# Side-chain changes in a minibinder against a TrmB domain protein

The target was a transcription regulator TrmB N-terminal domain-containing protein from Methanosarcina, possibly just one domain of it.

Target sequence: MTLKIIDNLQKLGFTENEAKIYSVLVCLKKANAREIFEASGVPRSKIYKVLRRMEEKGYVQIIDGQPTCYRAKEPEELISRIRDDLILSLAETSSELKVLSLECGACDVGNSSRYHGKVRRLVWA

Starting binder sequence: SVEFLKMLIRITKQMMRQLRRMMKRIRRSGDGSSRAKMRMRALKRFMKRLKRILKLFKWLKKLAQ

Folding the sequences together gives this model.
């Protein structure tokens, strides 16, 4: 049962229709627009617009041919990409705090300083 | 990996605690200058960003279990 995957995808920023289409493509591996419409329950009038948006976001890959087919980016690869983007955002925030000339000489000291120091070094290196 | 995500969550929480201490220090100083107000606004923006990052790291950890 894949109902949990649709809810999880929406929490990660997918729209409902994007989550439905992505879930279908993971199951079918490769499908044309008709097959996606028939399996996903997304309105026919929206299929190409949503697929185009998903391709722009990197959720699906277009496979040229007759007919044009679509393939989902692998779930593990997509999740890894989201995680890496979050790590970069954390790094940017750390750098911005440093620019504010924060009075936190002790923030790099203490029992958790080795973890904090590792992230700081990794992020700024 | 669940252990790597646990570490990222700890680091994010530590940064949030640092931000809370800094905001508290500015409030206690009673400094109403435009520089103090600018710093408070920046710290509030960083806190919002870290809360979102923390929420998503926790969600990613739940998916990995």
């Amino acid at each position: 049962m894949t109902l949990k995957i649709i809810d999880n995808l929406q929490k990660l920023g997918f729209t409902e229709n994007e989550a439905k289409i992505y879930s279908v493509l993971v199951c079918l591996k490769k499908a044309n627009a008709r097959e996606i419409f028939e399996a996903s329950g997304v309105p026919r009038s929206k299929i190409y617009k949503v697929l185009r948006r998903m391709e722009e976001k990197g959720y699906v890959q277009i496979i040229d041919g007759q007919p044009t087919c679509y393939r989902a980016k692998e779930p593990e690869e997509l999740i890894s990409r989201i995680r890496d983007d979050l790590i970069l955002s954390l790094a940017e925030t750390s750098s911005e705090l440093k620019v504010l000339s924060l009075e936190c000489g002790a923030c790099d000291v203490g029992n958790s300083s080795r973890y904090h120091g590792k992230v700081r070094r990794l992020v700024w290196a | 990996s669940v252990e790597f995500l646990k570490m990222l969550i700890r680091i994010t929480k530590q940064m949030m605690r640092q931000l809370r201490r800094m905001m508290k220090r500015i409030r206690r100083s009673g400094d109403g200058s435009s520089r103090a107000k600018m710093r408070m606004r920046a710290l509030k923006r960083f806190m919002k960003r870290l809360k979102r990052i923390l929420k998503l790291f926790k969600w990613l950890k739940k998916l990995a279990q």

The 65-residue binder laid two helices against a largely helical site. The target offered a hydrophobic stripe of Leu86, Ile87, Leu90, Leu97 and Leu100, interspersed with the more polar Arg83, Thr93 and Glu96. Beside it, target Asn8, Lys11 and Leu12 met the far end of the binder's second helix. All structures and outcomes here reflect a prediction model's reading of the interface, and none was measured in a laboratory. Each mutation was made on the best design so far, called the template, and compared with it.

## 1. Threonine 12 to isoleucine

Predicted affinity was far lower when threonine 12 was changed to isoleucine. In the binder's first helix, Thr12 had rested against target Leu90, whereas the variant could not be placed on the target with confidence. Isoleucine would ordinarily suit a leucine neighbor, so its extra bulk may have been the problem.

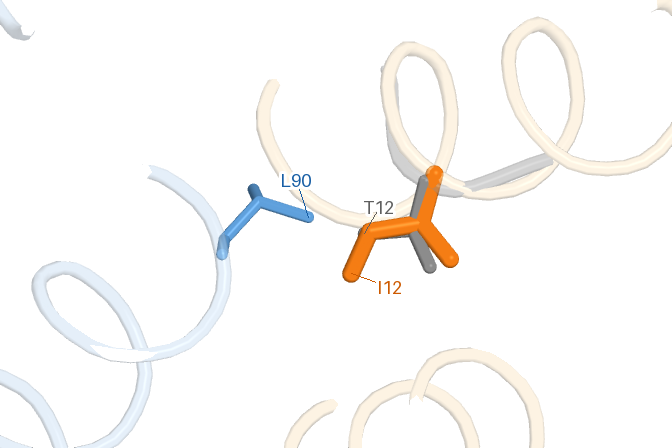
Threonine 12 to isoleucine, laid onto the template's pose, with the old side chain gray, the new one orange and target Leu90 blue. These views use one predicted model apiece and draw its polar contacts as dashes; the text follows the consensus of the predictions, so the two can differ.

## 2. Methionine 22 to valine

Mutating methionine 22 to valine was computed to be strongly unfavorable. This first-helix methionine had no steady target contact in the starting design, yet its replacement left no reliable binding pose. The contacts did not explain the loss, though valine, which branches close to the backbone, may have supported the helix less well.

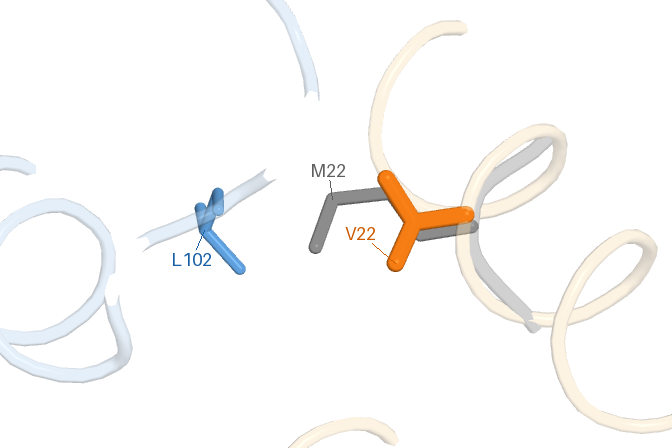
Methionine 22 to valine, laid onto the template's pose, with target Leu102.

## 3. Glutamine 14 to asparagine

Changing glutamine 14 to asparagine left predicted binding essentially unchanged. Neither amide made a lasting contact with the target from this first-helix position. Elsewhere, binder Arg25 reached target Ala106 while binder Leu19 lost target Leu97, and the template was kept.

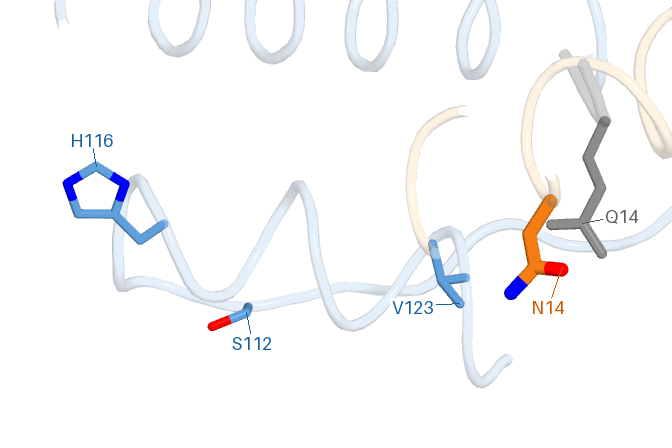
Glutamine 14 to asparagine, with target Ser112, His116 and Val123.

## 4. Arginine 25 to lysine

Predicted affinity stayed about level with arginine 25 changed to lysine. Neither residue engaged the target consistently from the first helix, and the swap preserved a long, positively charged side chain. Binder Phe57 picked up target Leu90, without evident benefit.

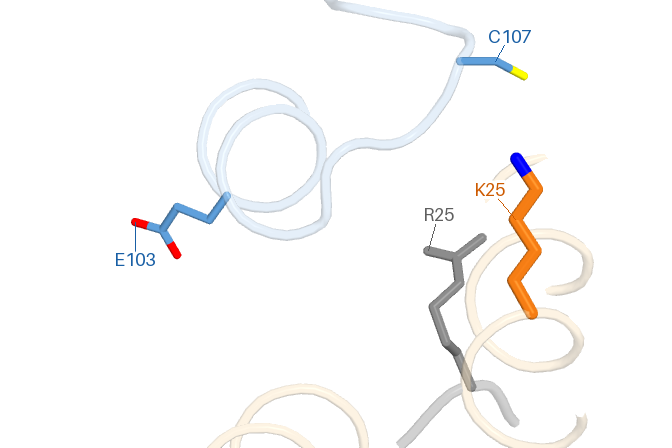
Arginine 25 to lysine, with target Glu103 and Cys107.

## 5. Glutamine 18 to valine

The glutamine 18 to valine variant was expected to be a much weaker binder. Binder Gln18 had no regular partner on the target at this stage, so no lost contact accounted for the variant's uncertain placement. As at position 22, a beta-branched residue may have unsettled the first helix.

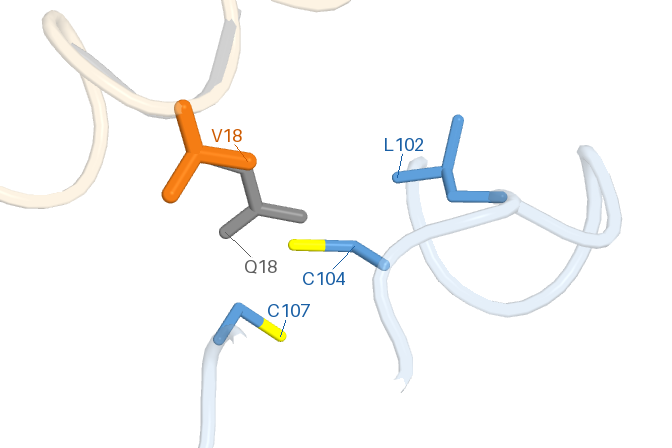
Glutamine 18 to valine, laid onto the template's pose, with target Leu102, Cys104 and Cys107.

## 6. Phenylalanine 57 to valine

Predicted binding was reduced by changing phenylalanine 57 to valine. From the second helix, the aromatic ring had covered target Leu86 and Ile87, while the variant had no dependable docked arrangement. Valine was probably too short to reach across that part of the hydrophobic stripe. The starting design remained the template.

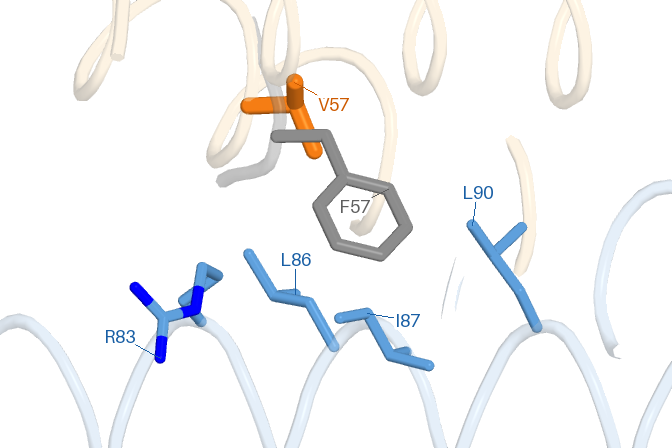
Phenylalanine 57 to valine, with target Arg83, Leu86, Ile87 and Leu90.

## 7. Phenylalanine 46 to isoleucine

Changing phenylalanine 46 to isoleucine gave far higher predicted affinity, and the variant became the template. In the second helix, Phe46 had pressed against target Thr93, Glu96, Leu97 and Leu100, whereas Ile46 only grazed Thr93, Glu96 and Leu100. Farther along, binder Phe57 gained target Leu90, binder Leu60 gained target Ile79, and binder Leu63 gained target Lys4, although binder Leu19 lost target Leu97.

One reading is that the bulky ring had propped the helix away from the target, and a smaller hydrophobic residue let it settle. Extensive contact at one position need not serve the interface as a whole.

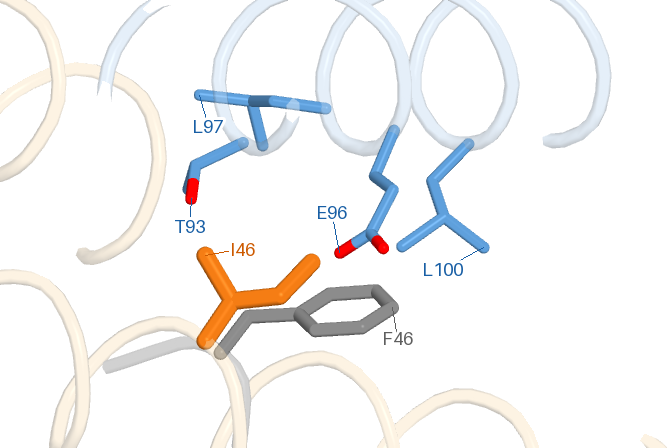
Phenylalanine 46 to isoleucine, with target Thr93, Glu96, Leu97 and Leu100.

## 8. Arginine 49 to proline

The mutation of arginine 49 to proline was computed to be highly unfavorable. Binder Arg49 had formed a hydrogen bond to target Thr93 and a salt bridge with target Glu96, and with proline no trustworthy pose emerged. Proline can make neither side-chain interaction and lacks the backbone amide hydrogen that a helix needs, so it probably harmed both the interface and the second helix.

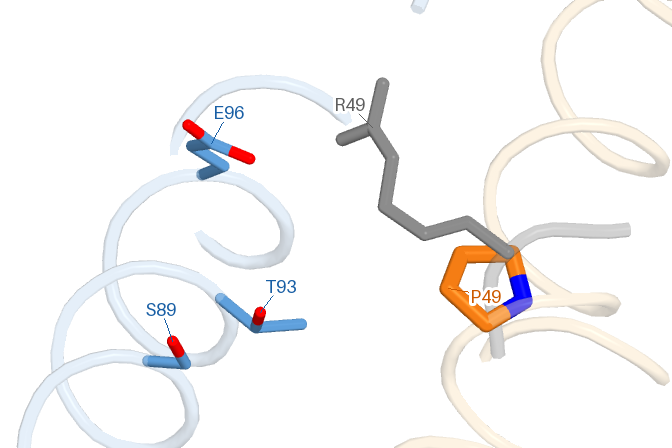
Arginine 49 to proline, with target Ser89, Thr93 and Glu96.

## 9. Threonine 12 to phenylalanine

With threonine 12 changed to phenylalanine, predicted binding was sharply reduced. The threonine's fit against target Leu90 again gave way to an uncertain complex. Both larger hydrophobic residues had now fared poorly here, suggesting limited room, although a role for the threonine hydroxyl could not be excluded.

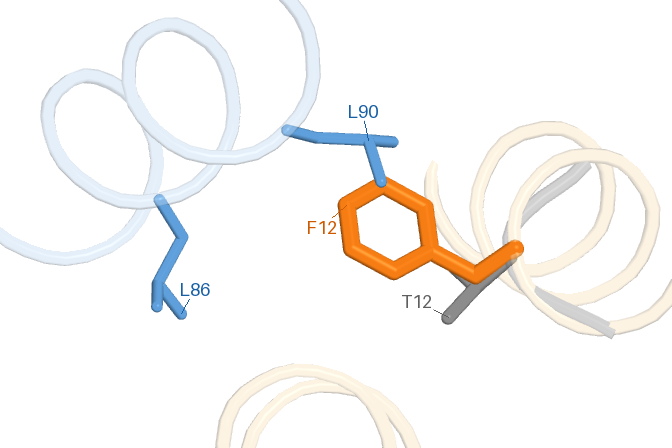
Threonine 12 to phenylalanine, laid onto the template's pose, with target Leu86 and Leu90.

## 10. Lysine 62 to glutamine

Mutating lysine 62 to glutamine was computed to be roughly neutral. Near the end of the second helix, Lys62 had only brushed target Lys4, while Gln62 made a backbone hydrogen bond with it. Such a peripheral bond may add little because water competes for the same groups. The mutation was not kept.

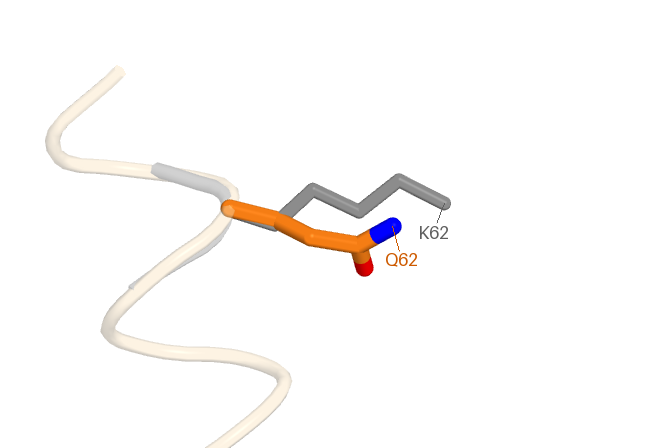
Lysine 62 to glutamine, with the old binder laid onto the new pose and no target residue near enough to draw.

## 11. Methionine 22 to leucine

Changing methionine 22 to leucine made little difference to predicted affinity, and the template stood. By now binder Met22 lay against target Leu97, Leu100 and Ser101, whereas Leu22 met target Cys104 instead. Binder Gln14 and Ile26 gained target Tyr115 and Cys104, respectively, while binder Gln18 and Phe57 lost target Leu97 and Leu90. These shifts may have balanced out. Leucine is longer than valine and better suited to helices, which could explain why it was tolerated, though the two were tried on different templates.

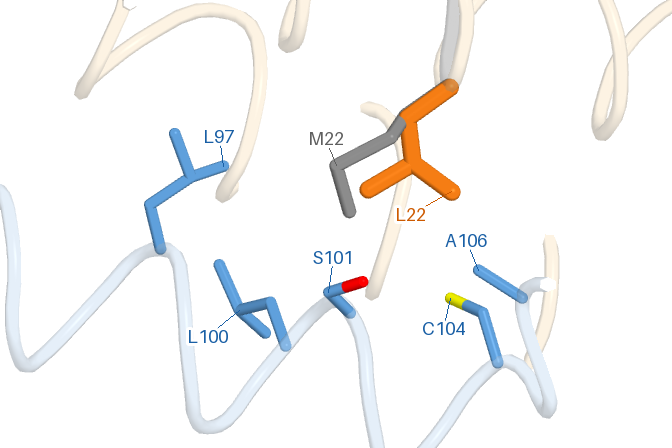
Methionine 22 to leucine, with the old binder laid onto the new pose beside target Leu97, Leu100, Ser101 and Cys104.

## 12. Tryptophan 59 to isoleucine

Predicted binding was improved by changing tryptophan 59 to isoleucine, and the mutation was carried forward. Late in the second helix, Trp59 had leaned on target Asn8 and Lys11, while Ile59 sat against target Lys11 and Leu12. Binder Gln18 also gained target Ser112, and binder Phe57 lost target Leu90. A compact aliphatic side chain plausibly fitted the leucine and the hydrocarbon stem of the lysine better than the broad indole ring could.

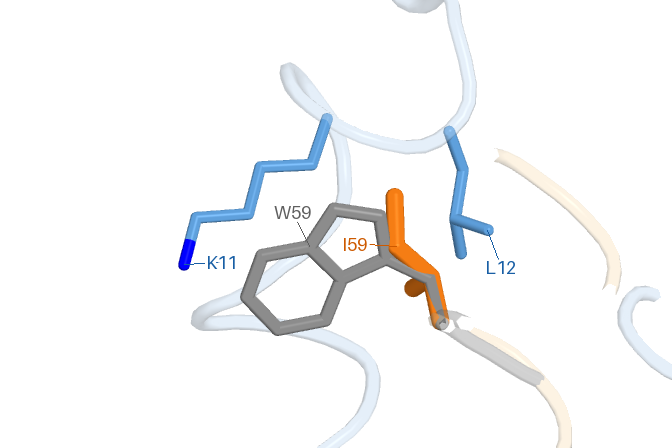
Tryptophan 59 to isoleucine, with the old binder laid onto the new pose beside target Lys11 and Leu12.

## 13. Leucine 56 to tryptophan

Changing leucine 56 to tryptophan was expected to make a weaker binder. In the second helix, Leu56 had bridged target Leu12 and Leu86, and tryptophan kept both while adding target Lys11. Binder Leu60 traded target Ile79 for Ile82, and binder Phe57 and Leu63 gained target Leu90 and Ile79, respectively. Despite the added contacts, the rigid ring may have pushed its neighbors into a poorer fit.

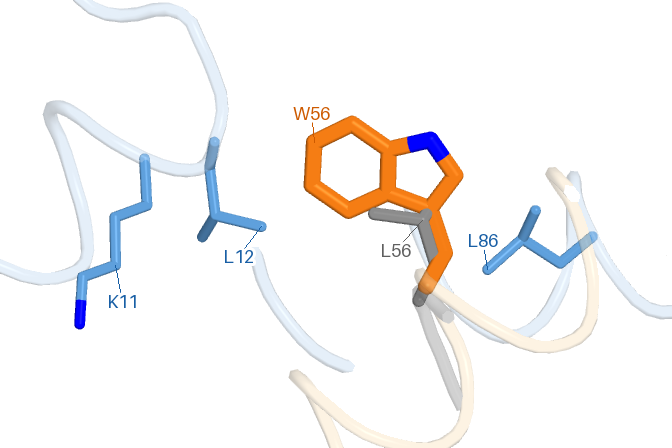
Leucine 56 to tryptophan, with target Lys11, Leu12 and Leu86.

## 14. Leucine 56 to arginine

The leucine 56 to arginine variant was expected to be a stronger binder, and it became the template. Arg56 retained the leucine's partners, target Leu12 and Leu86. Binder Ile59 gained target Asn8 and binder Leu60 gained target Leu12, while binder Gln65 lost a backbone hydrogen bond to target Lys4.

No salt bridge appeared to explain the gain. Arginine's flexible stem may have supplied the hydrophobic contact without tryptophan's crowding, leaving its charged tip free to face water.

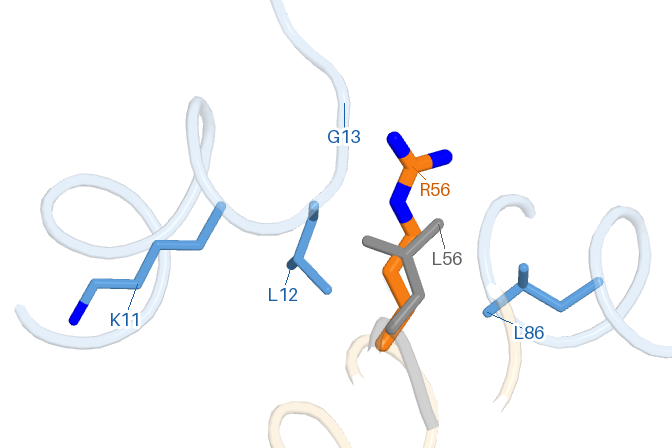
Leucine 56 to arginine, with target Lys11, Leu12, Gly13 and Leu86.

## 15. Arginine 39 to glutamate

Predicted binding was effectively unchanged on mutating arginine 39 to glutamate. Both side chains merely skimmed target Glu103 and Cys104 from early in the second helix, and binder Arg25 gained target Cys107. Tolerance of a charge reversal suggested that pairing with target Glu103 mattered little.

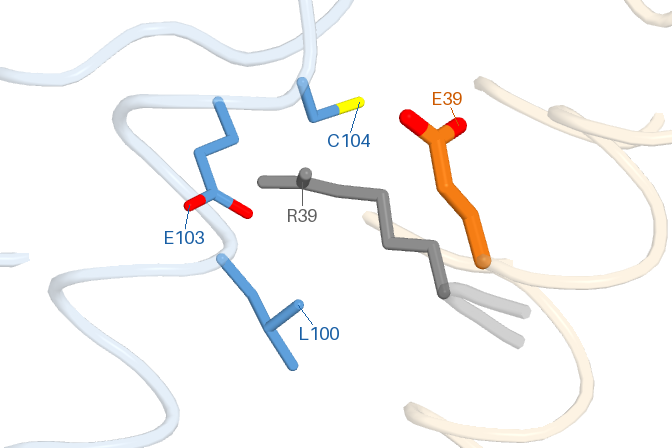
Arginine 39 to glutamate, with target Leu100, Glu103 and Cys104.

## 16. Leucine 63 to valine

Shortening leucine 63 to valine was computed to be about neutral. At the end of the second helix, Leu63 had touched target Lys4 and Ile5, and valine kept both and added target Asn8. Binder Leu60 gained target Ile82, and binder Gln65 recovered its backbone hydrogen bond to target Lys4. This edge of the site seemed to accommodate either aliphatic residue, and the template kept leucine.

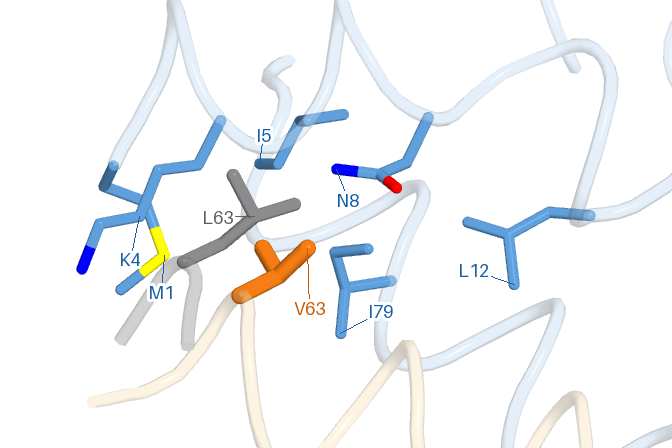
Leucine 63 to valine, with target Met1, Lys4, Ile5, Asn8, Leu12 and Ile79.

## 17. Isoleucine 11 to serine

With isoleucine 11 changed to serine, predicted affinity held roughly steady. In the first helix, Ile11 had rested on target Trp124, whereas serine made only glancing contact with target Leu90. That tryptophan lay in a loop near the chain's end, and covering it apparently contributed little. The template was retained.

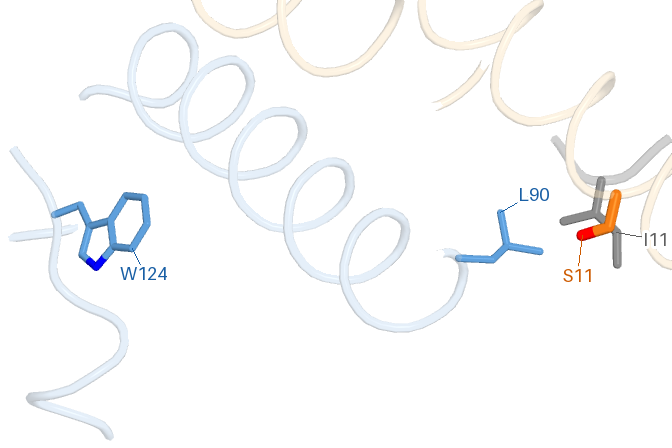
Isoleucine 11 to serine, with target Leu90 and Trp124.

## 18. Leucine 19 to methionine

Mutating leucine 19 to methionine left predicted binding much as it was. From the first helix, Leu19 had scarcely reached target Leu97, while the longer methionine settled against it. The cost of ordering a more flexible side chain may have offset the closer fit, and the mutation was not adopted.

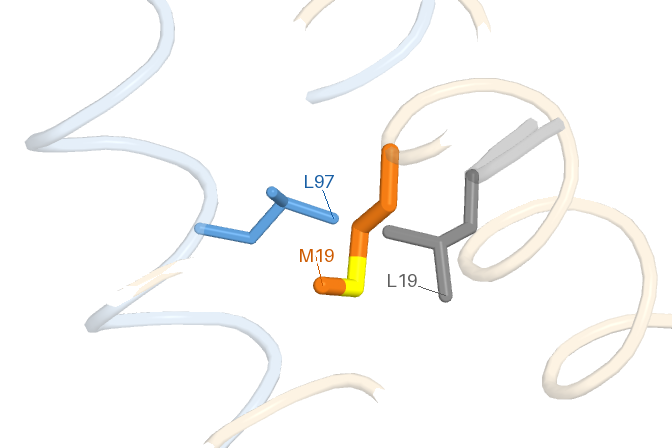
Leucine 19 to methionine, with target Leu97.

## The best design and what the target favors

The best design was the template from trial 14, which combined phenylalanine 46 to isoleucine, tryptophan 59 to isoleucine and leucine 56 to arginine. Its predicted affinity was far higher than the starting design's, and its interface was modelled with confidence.

Final binder sequence: SVEFLKMLIRITKQMMRQLRRMMKRIRRSGDGSSRAKMRMRALKRIMKRLKRILKRFKILKKLAQ

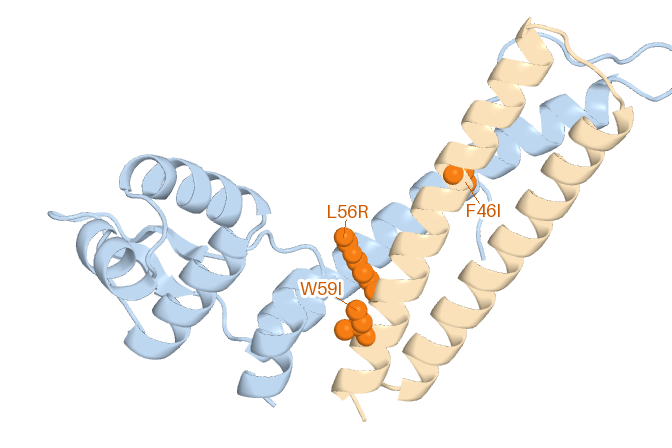
The final complex, with the target pale blue, the binder pale orange and the side chains that differ from the start as orange spheres.

The predictions favored a mostly hydrophobic face along the target's stripe. Binder Phe4, Leu8 and Phe57 covered the region around target Ile87, binder Thr12, Met15, Leu50 and Ile53 gathered around target Leu90 and Thr93, and binder Gln18, Met22 and Leu43 met the stretch at target Leu97 and Leu100. Several of these were never varied, so their importance was inferred from contacts alone.

Among the binder positions tested, the predictions preferred a small residue at 12, methionine or leucine at 22, compact aliphatic side chains at 46 and 59, a flexible arginine at 56 and a large hydrophobic ring at 57. Arginine at 49 supplied the polar link to target Thr93 and Glu96, although it was compared only with proline. Positions 11, 14, 19, 25, 39, 62 and 63 each tolerated the one substitution tried. The computed outcomes argued against larger hydrophobic residues at 12, valine at 18, 22 or 57, proline at 49, and bulky aromatic rings at 46, 56 or 59.